# Substitution trials on a nanobody against a coral acyltransferase

The target is a protein listed as glycerol-3-phosphate O-acyltransferase 2 from stony corals (Scleractinia), and the sequence may cover just one domain. The binder is a 123-residue nanobody.

Target sequence: MAILDSYQRKAKITTSMLNYLEGVTCNEVTGALYAFPRVHLPQKAIEEAKLNNCTPDEFYCWQMLEATGITPVPGTMFGQKQGTHHFRLTILHSEEKVAAMYDIISRFHKEFMLKYKDEEETEQ

Starting nanobody: QVQLQESGGGLVQAGGSLRVSCAASGRTSNIILMAWFRQAPGKEREFLAAMDSLDVEDYGDSVRGRFTISRDYAKNSVDLQLDGLRPEDTAVYYCAAYSVRRSGKRPRFKIYWGQGTQVTVSS

Here is the predicted structure of the unmutated complex.
Amino acid sequence: MAILDSYQRKAKITTSMLNYLEGVTCNEVTGALYAFPRVHLPQKAIEEAKLNNCTPDEFYCWQMLEATGITPVPGTMFGQKQGTHHFRLTILHSEEKVAAMYDIISRFHKEFMLKYKDEEETEQ
Amino acid sequence: QVQLQESGGGLVQAGGSLRVSCAASGRTSNIILMAWFRQAPGKEREFLAAMDSLDVEDYGDSVRGRFTISRDYAKNSVDLQLDGLRPEDTAVYYCAAYSVRRSGKRPRFKIYWGQGTQVTVSS
């Protein structure tokens, strides 16, 4: 019972943190050891992935690995709707380490999105 | 550095079963997840099942309950048991492996694909 409750708290933390990131949506994690968020990648990142002979989700996961040491699995290895991109993260760490890990991911994600943001003016 | 060999395809009547196997060779210690896909002529590649290094299983919606993924540690293979086969399951079945190498100055990853094994289900 205590182990199941800890997983539920970790799942809630994971879902909340991932849904807070720009361009990321994540369904509630249920009974699983991992989360499978969707990420909306900028066009420049999609183009850079092509230059590196990988899919956009492979490119995103590669950049996360290089920047943080965290090893997500690209959505290419799973079922995902054509035109969407996902990555898989495990949630086996302690509640404190899960929160710290997502702080690291959040910093990476913000830097990634800024690096590949289109240069056109934003809407207002 | 990783080579994948699928086997076990063939012709089977509707309602029948087959077991397809994916043997990995080469630098397999870096593989963290293996998956099965299929592709029929004129259709997009479809995800069937995956198994990671913790033996966590994932299944595609269209095959959940009919297909079972398993690992054979002695053969270093990941197998897919195909039960309740229907003519629409006719396709080439492909194995894929996600490999991450952390040695050296930069970590690297690669997805390896097998050549596929044909499964044909007659009505």

The site includes the target's helical residues E58, C61, W62, L65, E66, T76 and M77, along with loop residues such as Y34, T71 to P74, F78 and R88. Numbering is sequential along each chain, with no antibody scheme applied.

Every structure and binding outcome here comes from computation, and none from experiment. A script chooses the substitutions and applies them to the best design so far.

## Trial 1: V56I and D58L

Both substitutions lie in the binder's CDR2. V56 rests against target L33 and Y34, and D58 forms a salt bridge with target R88.

With V56I and D58L, the predicted association with the target seems to deteriorate sharply, and the starting design stays. The variant has no reliable pose from which to read contacts. Leucine cannot pair with arginine, and isoleucine adds bulk, but either change could be responsible.

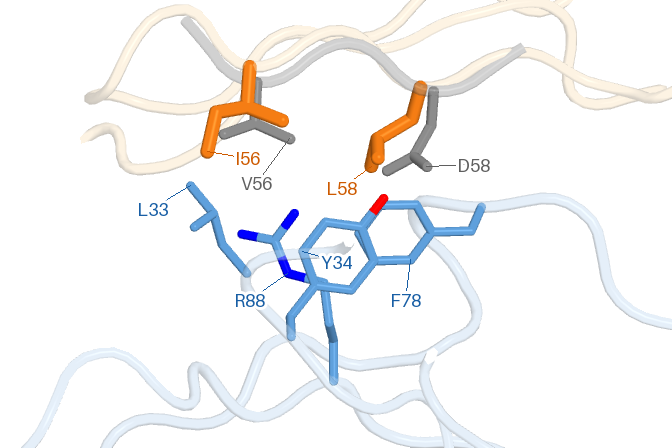
V56I and D58L, laid onto the earlier design's pose near target L33, Y34, F78 and R88, with old side chains gray, new ones orange and target residues blue. These views use one predicted model apiece and draw its polar contacts as dashes; a bond that most other predictions lack is treated as absent in the text.

## Trial 2: A97L and F109L

In the binder's CDR3, A97 grazes target M77, while F109 lies against target E58 and W62.

When A97L and F109L are modeled, the complex is greatly stabilized, and this becomes the best design so far. L97 still only grazes M77. L109 keeps the phenylalanine's partners and adds target C61, and framework residue E44 now meets target Q82. Leucine may fit this helix better than a rigid ring, though this trial alone cannot divide the credit.

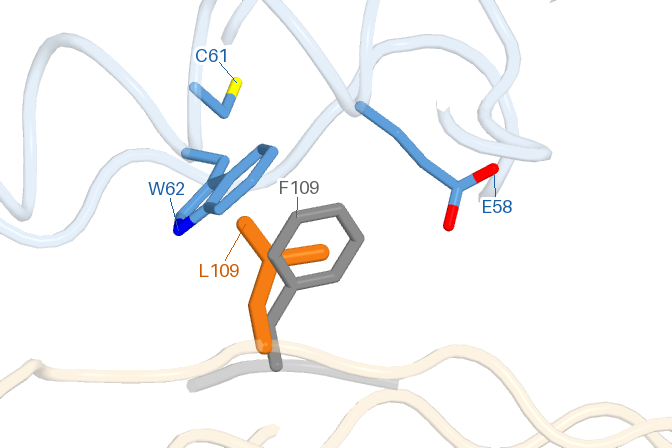
F109L beside target E58, C61 and W62.

## Trial 3: A35Y and V56E

The binder's A35, in CDR1, has only marginal contact with target M77. Its V56, in CDR2, leans on target Y34.

For the A35Y and V56E variant, predicted binding probably deteriorates severely, and both substitutions are dropped. No dependable pose emerges. Tyrosine may be too large for the space near M77, or glutamate may suit the aromatic contact poorly; the two effects cannot be separated.

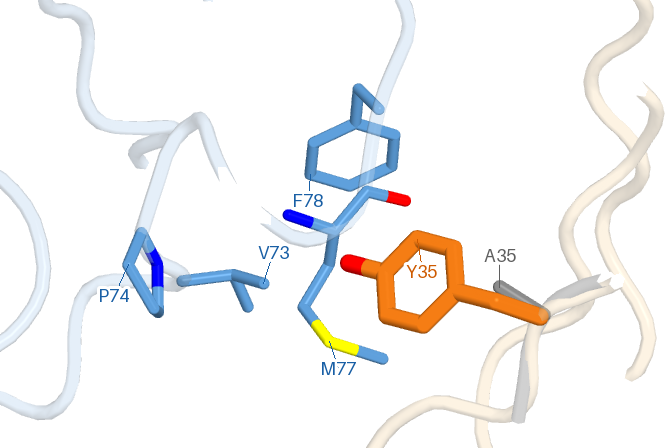
A35Y, laid onto the earlier design's pose near target V73, P74, M77 and F78.

## Trial 4: L97A

This substitution restores the original alanine in CDR3, where L97 just brushes target M77.

As far as predicted binding goes, L97A is neutral, so L97 stays. Alanine brushes M77 just as lightly. Since this variant differs from the start only by F109L, the large gain in trial 2 can be assigned to position 109.

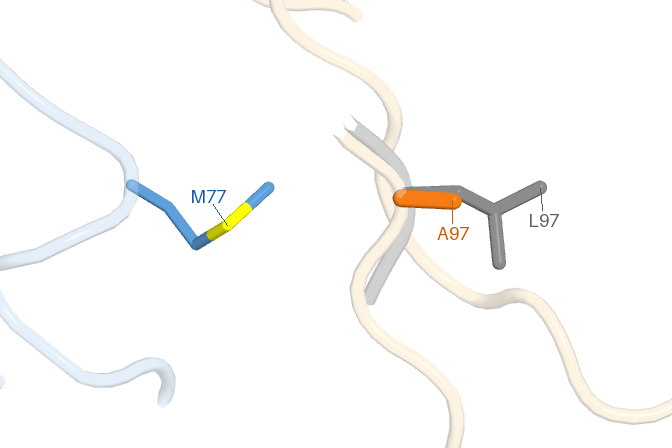
L97A beside target M77.

## Trial 5: L33F and R108P

The binder's L33, in CDR1, sits against target M77 and F78. Its R108, in CDR3, makes slight contact with target L65.

With L33F and R108P, the modeled association seems to deteriorate greatly, and neither is kept. F33 extends its contacts to target V73 and R88, and both P108 and the binder's P107 lie against target W62. However, binder A50 leaves target F78, and binder Y98 loses its hydrogen bond to the backbone of target P72. The larger ring may displace its neighbors, or proline may constrain CDR3 unfavorably.

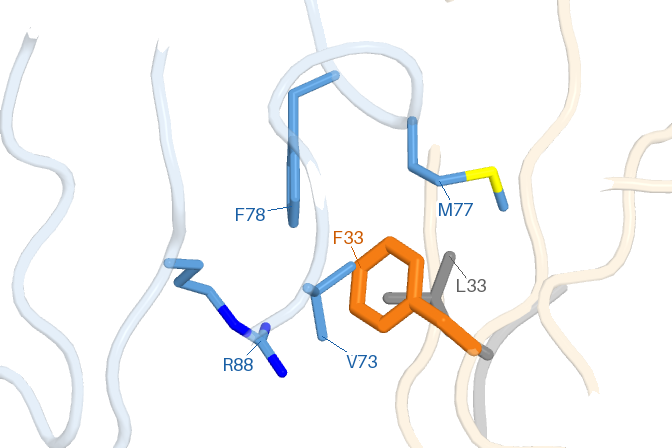
L33F among target V73, M77, F78 and R88.

## Trial 6: Y98M and P107H

In CDR3, Y98 hydrogen-bonds to the backbone of target P72 and covers target V73, P74 and M77. P107 contacts target L65 and E66, and its backbone hydrogen-bonds to target W62.

When Y98M and P107H are modeled, the complex is essentially unaffected, and the best design so far stands. M98 keeps the nonpolar contacts without the hydrogen bond. H107 stays against L65 and makes backbone hydrogen bonds to W62 and E66, while binder R106 loses its salt bridge to E66. The lost bonds may matter little, or gains and losses may cancel.

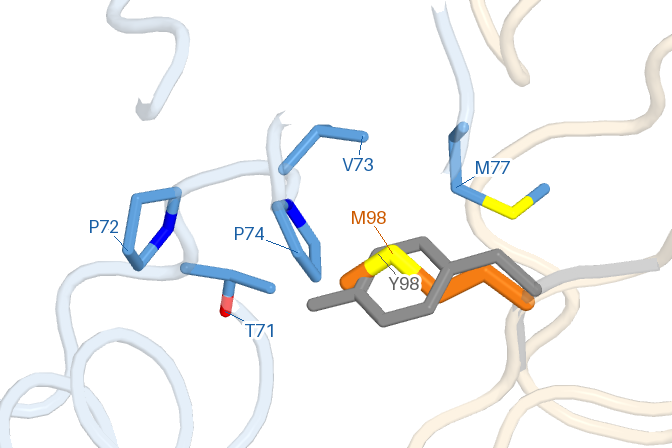
Y98M beside target T71, P72, V73, P74 and M77.

## Trial 7: K110R

The binder's K110, in CDR3, has no persistent contact with the target.

For the K110R variant, predicted binding probably persists unchanged, and lysine is retained. Arginine comes only into glancing contact with target E58. Exchanging one positive side chain for another at the edge of the interface presumably alters little.

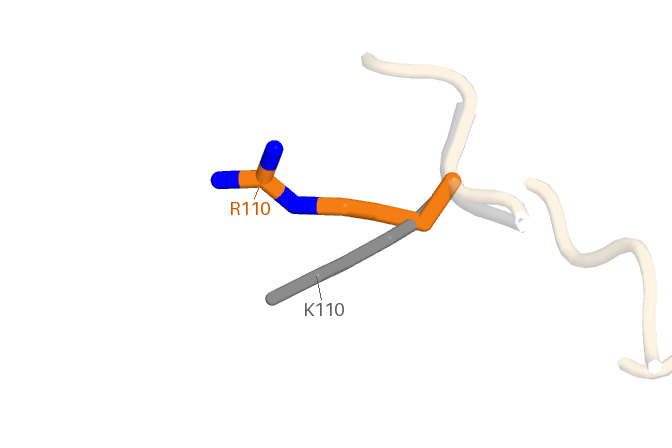
K110R, with no target residue close enough to be drawn.

## Trial 8: L33Y and R106D

The binder's CDR1 residue L33 contacts target M77 and F78. Its CDR3 residue R106 lies along target E66 and forms a salt bridge with it.

As far as predicted binding goes, L33Y with R106D is highly detrimental, and the pair is discarded. The variant cannot be placed on the target with confidence. Aspartate would bring a negative charge near E66, and tyrosine may crowd M77 and F78. Both aromatic replacements at position 33 have fared badly, but each came with another substitution.

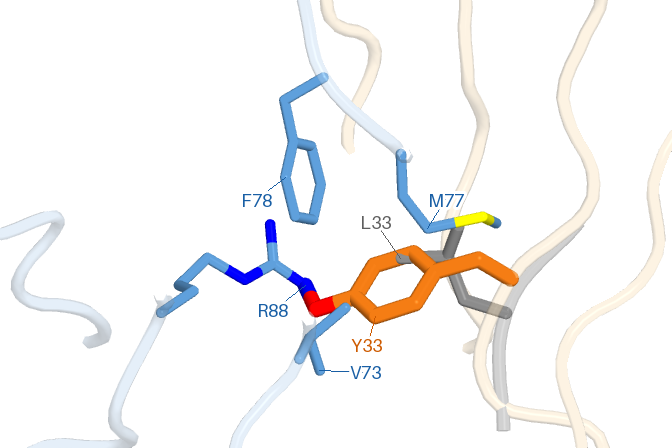
L33Y, laid onto the earlier design's pose near target V73, M77, F78 and R88.

## Trial 9: D58E

In the best design so far, the binder's CDR2 residue D58 only skims target F78 and no longer shows its starting salt bridge.

With D58E, the predicted association seems to hold, and aspartate stays. The longer glutamate settles against F78 and forms a salt bridge with target R88. This brings no clear gain, perhaps because an exposed charge pair barely repays the cost of shedding water.

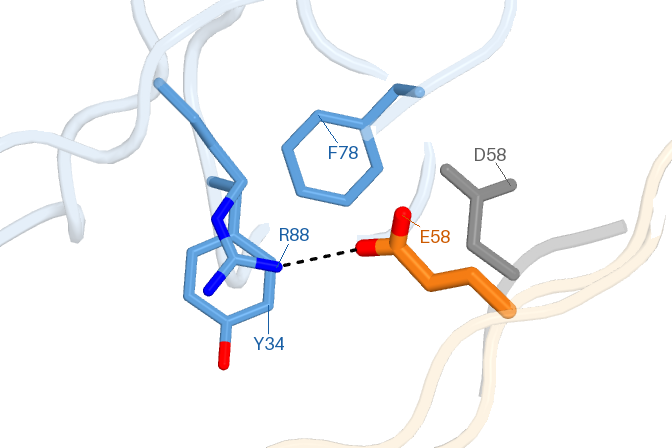
D58E near target Y34, F78 and R88.

## Trial 10: L54I

The binder's L54, in CDR2, makes light contact with target Y34.

When L54I is modeled, the stability of the complex is about the same, so the substitution is not adopted. Isoleucine touches Y34 just as lightly, which suggests that branching matters little at this peripheral position.

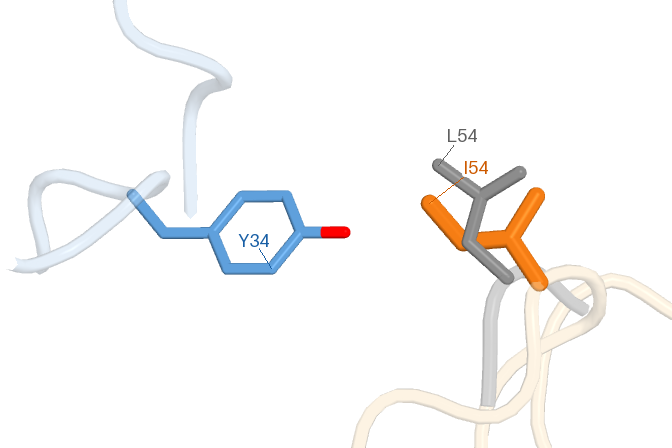
L54I beside target Y34.

## Trial 11: R106F

The binder's R106, in CDR3, rests against target E66 and pairs with its charge.

For the R106F variant, predicted binding probably deteriorates, and arginine remains. Phenylalanine forms no salt bridge and scarcely reaches E66. The cause could be the lost charge pair or a large nonpolar ring left in polar surroundings.

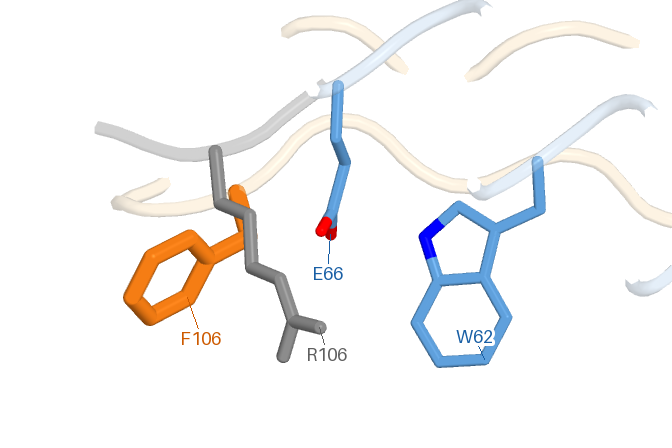
R106F near target W62 and E66.

## Trial 12: Y98A

The binder's Y98, in CDR3, spans target V73, P74 and M77 and hydrogen-bonds to the backbone of target P72.

As far as predicted binding goes, Y98A is beneficial, and the variant becomes the best design so far. Alanine retains only the M77 contact, but binder L109 and I111 now both reach target P74. Removing the ring seems to let these CDR3 neighbors close in on the target, outweighing the lost hydrogen bond.

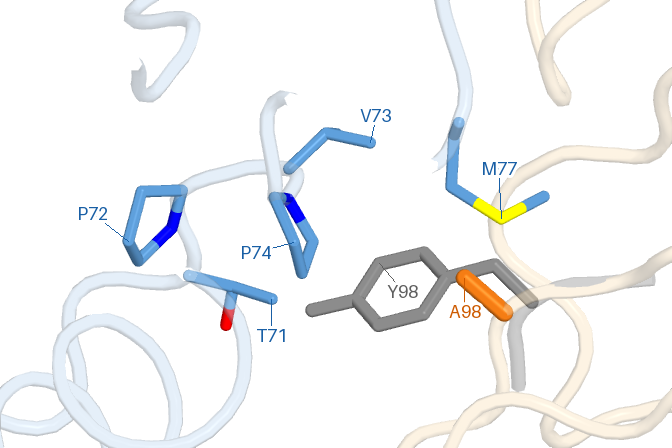
Y98A beside target T71, P72, V73, P74 and M77.

## Trial 13: L109F

This substitution returns phenylalanine to CDR3, where L109 now nestles against target C61, W62 and P74.

With L109F, the modeled association seems to deteriorate sharply, and leucine is kept. The ring holds those contacts and adds target L65, T71 and P72. Meanwhile, binder R102 loses its hydrogen bond to the backbone of target G69, and binder I111 loses both its backbone hydrogen bond to target E58 and its contact with P74. The ring probably pushes the surrounding loop out of position, consistent with trials 2 and 4.

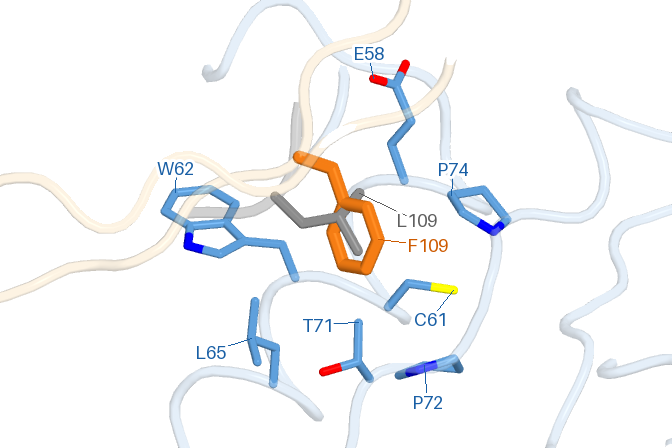
L109F among target E58, C61, W62, L65, T71, P72 and P74.

## Trial 14: A98W

The binder's A98, in CDR3, contacts only target M77.

When A98W is modeled, the complex is strongly destabilized, so alanine stays. Tryptophan reaches target E58, C61, V73, P74 and M77 and hydrogen-bonds to the P72 backbone, while binder L109 gains target L65. Yet binder R102 loses its hydrogen bonds to target G69 and T71, and binder P107 parts from target E66. Bulk here appears to disturb the rest of CDR3: alanine fares best, tyrosine less well and tryptophan poorly, while methionine, tested only alongside P107H, resembles tyrosine.

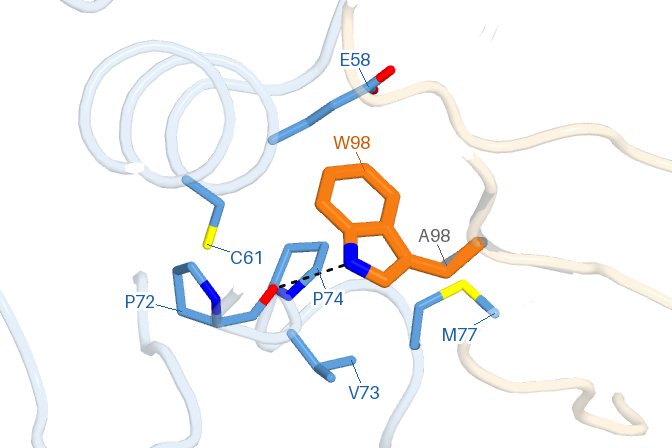
A98W among target E58, C61, P72, V73, P74 and M77.

## Trial 15: R106N

The binder's R106, in CDR3, forms a salt bridge with target E66.

For the R106N variant, predicted binding probably persists unchanged, and the substitution is not carried forward. Asparagine makes no lasting target contact, so the salt bridge looks dispensable. The decline with R106F is therefore more plausibly due to the nonpolar ring than to the missing charge.

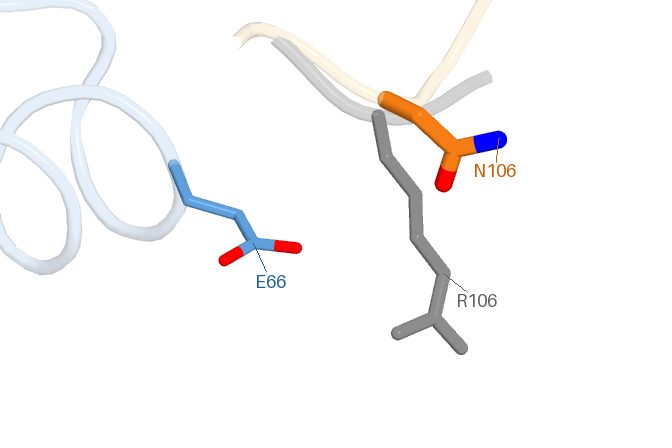
R106N near target E66.

## The final design and what the target wants

The best design overall comes from trial 12 and carries A97L, Y98A and F109L. Its modeled interface is confident, and it is predicted to bind far better than the start.

Final nanobody: QVQLQESGGGLVQAGGSLRVSCAASGRTSNIILMAWFRQAPGKEREFLAAMDSLDVEDYGDSVRGRFTISRDYAKNSVDLQLDGLRPEDTAVYYCALASVRRSGKRPRLKIYWGQGTQVTVSS

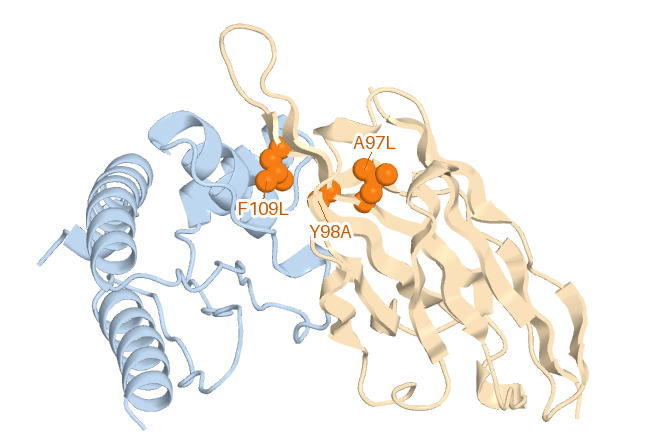
The whole final complex, with the target pale blue, the binder pale orange and the side chains that differ from the start as orange spheres.

The predictions favor a nonpolar cradle for target M77 and F78, formed by the binder's L33, framework F37 and F47, A50, A96, A98 and I111. Beside it, binder D52 hydrogen-bonds to target Y34 and pairs with target R88, while V56 rests on Y34. Along CDR3, V100 and P107 cover target L65, and R102 hydrogen-bonds to target G69 and T71. Most of these positions were never varied alone, so their roles are inferred from contacts.

The clearest predicted preferences are a small side chain at binder position 98 and leucine at 109, which together appear to let L109 and I111 reach target P74. Position 106 accepts polar arginine or asparagine, and the single changes tried at 54, 58, 97 and 110 make little difference.

The predictions argue against large rings at 98 and 109 and phenylalanine at 106. With less certainty, because these were tested only in pairs, they also caution against aromatics at 33 and 35 and a negative charge at 106. At this site, extra contacts from a bulky residue tend to cost the rest of the loop its fit.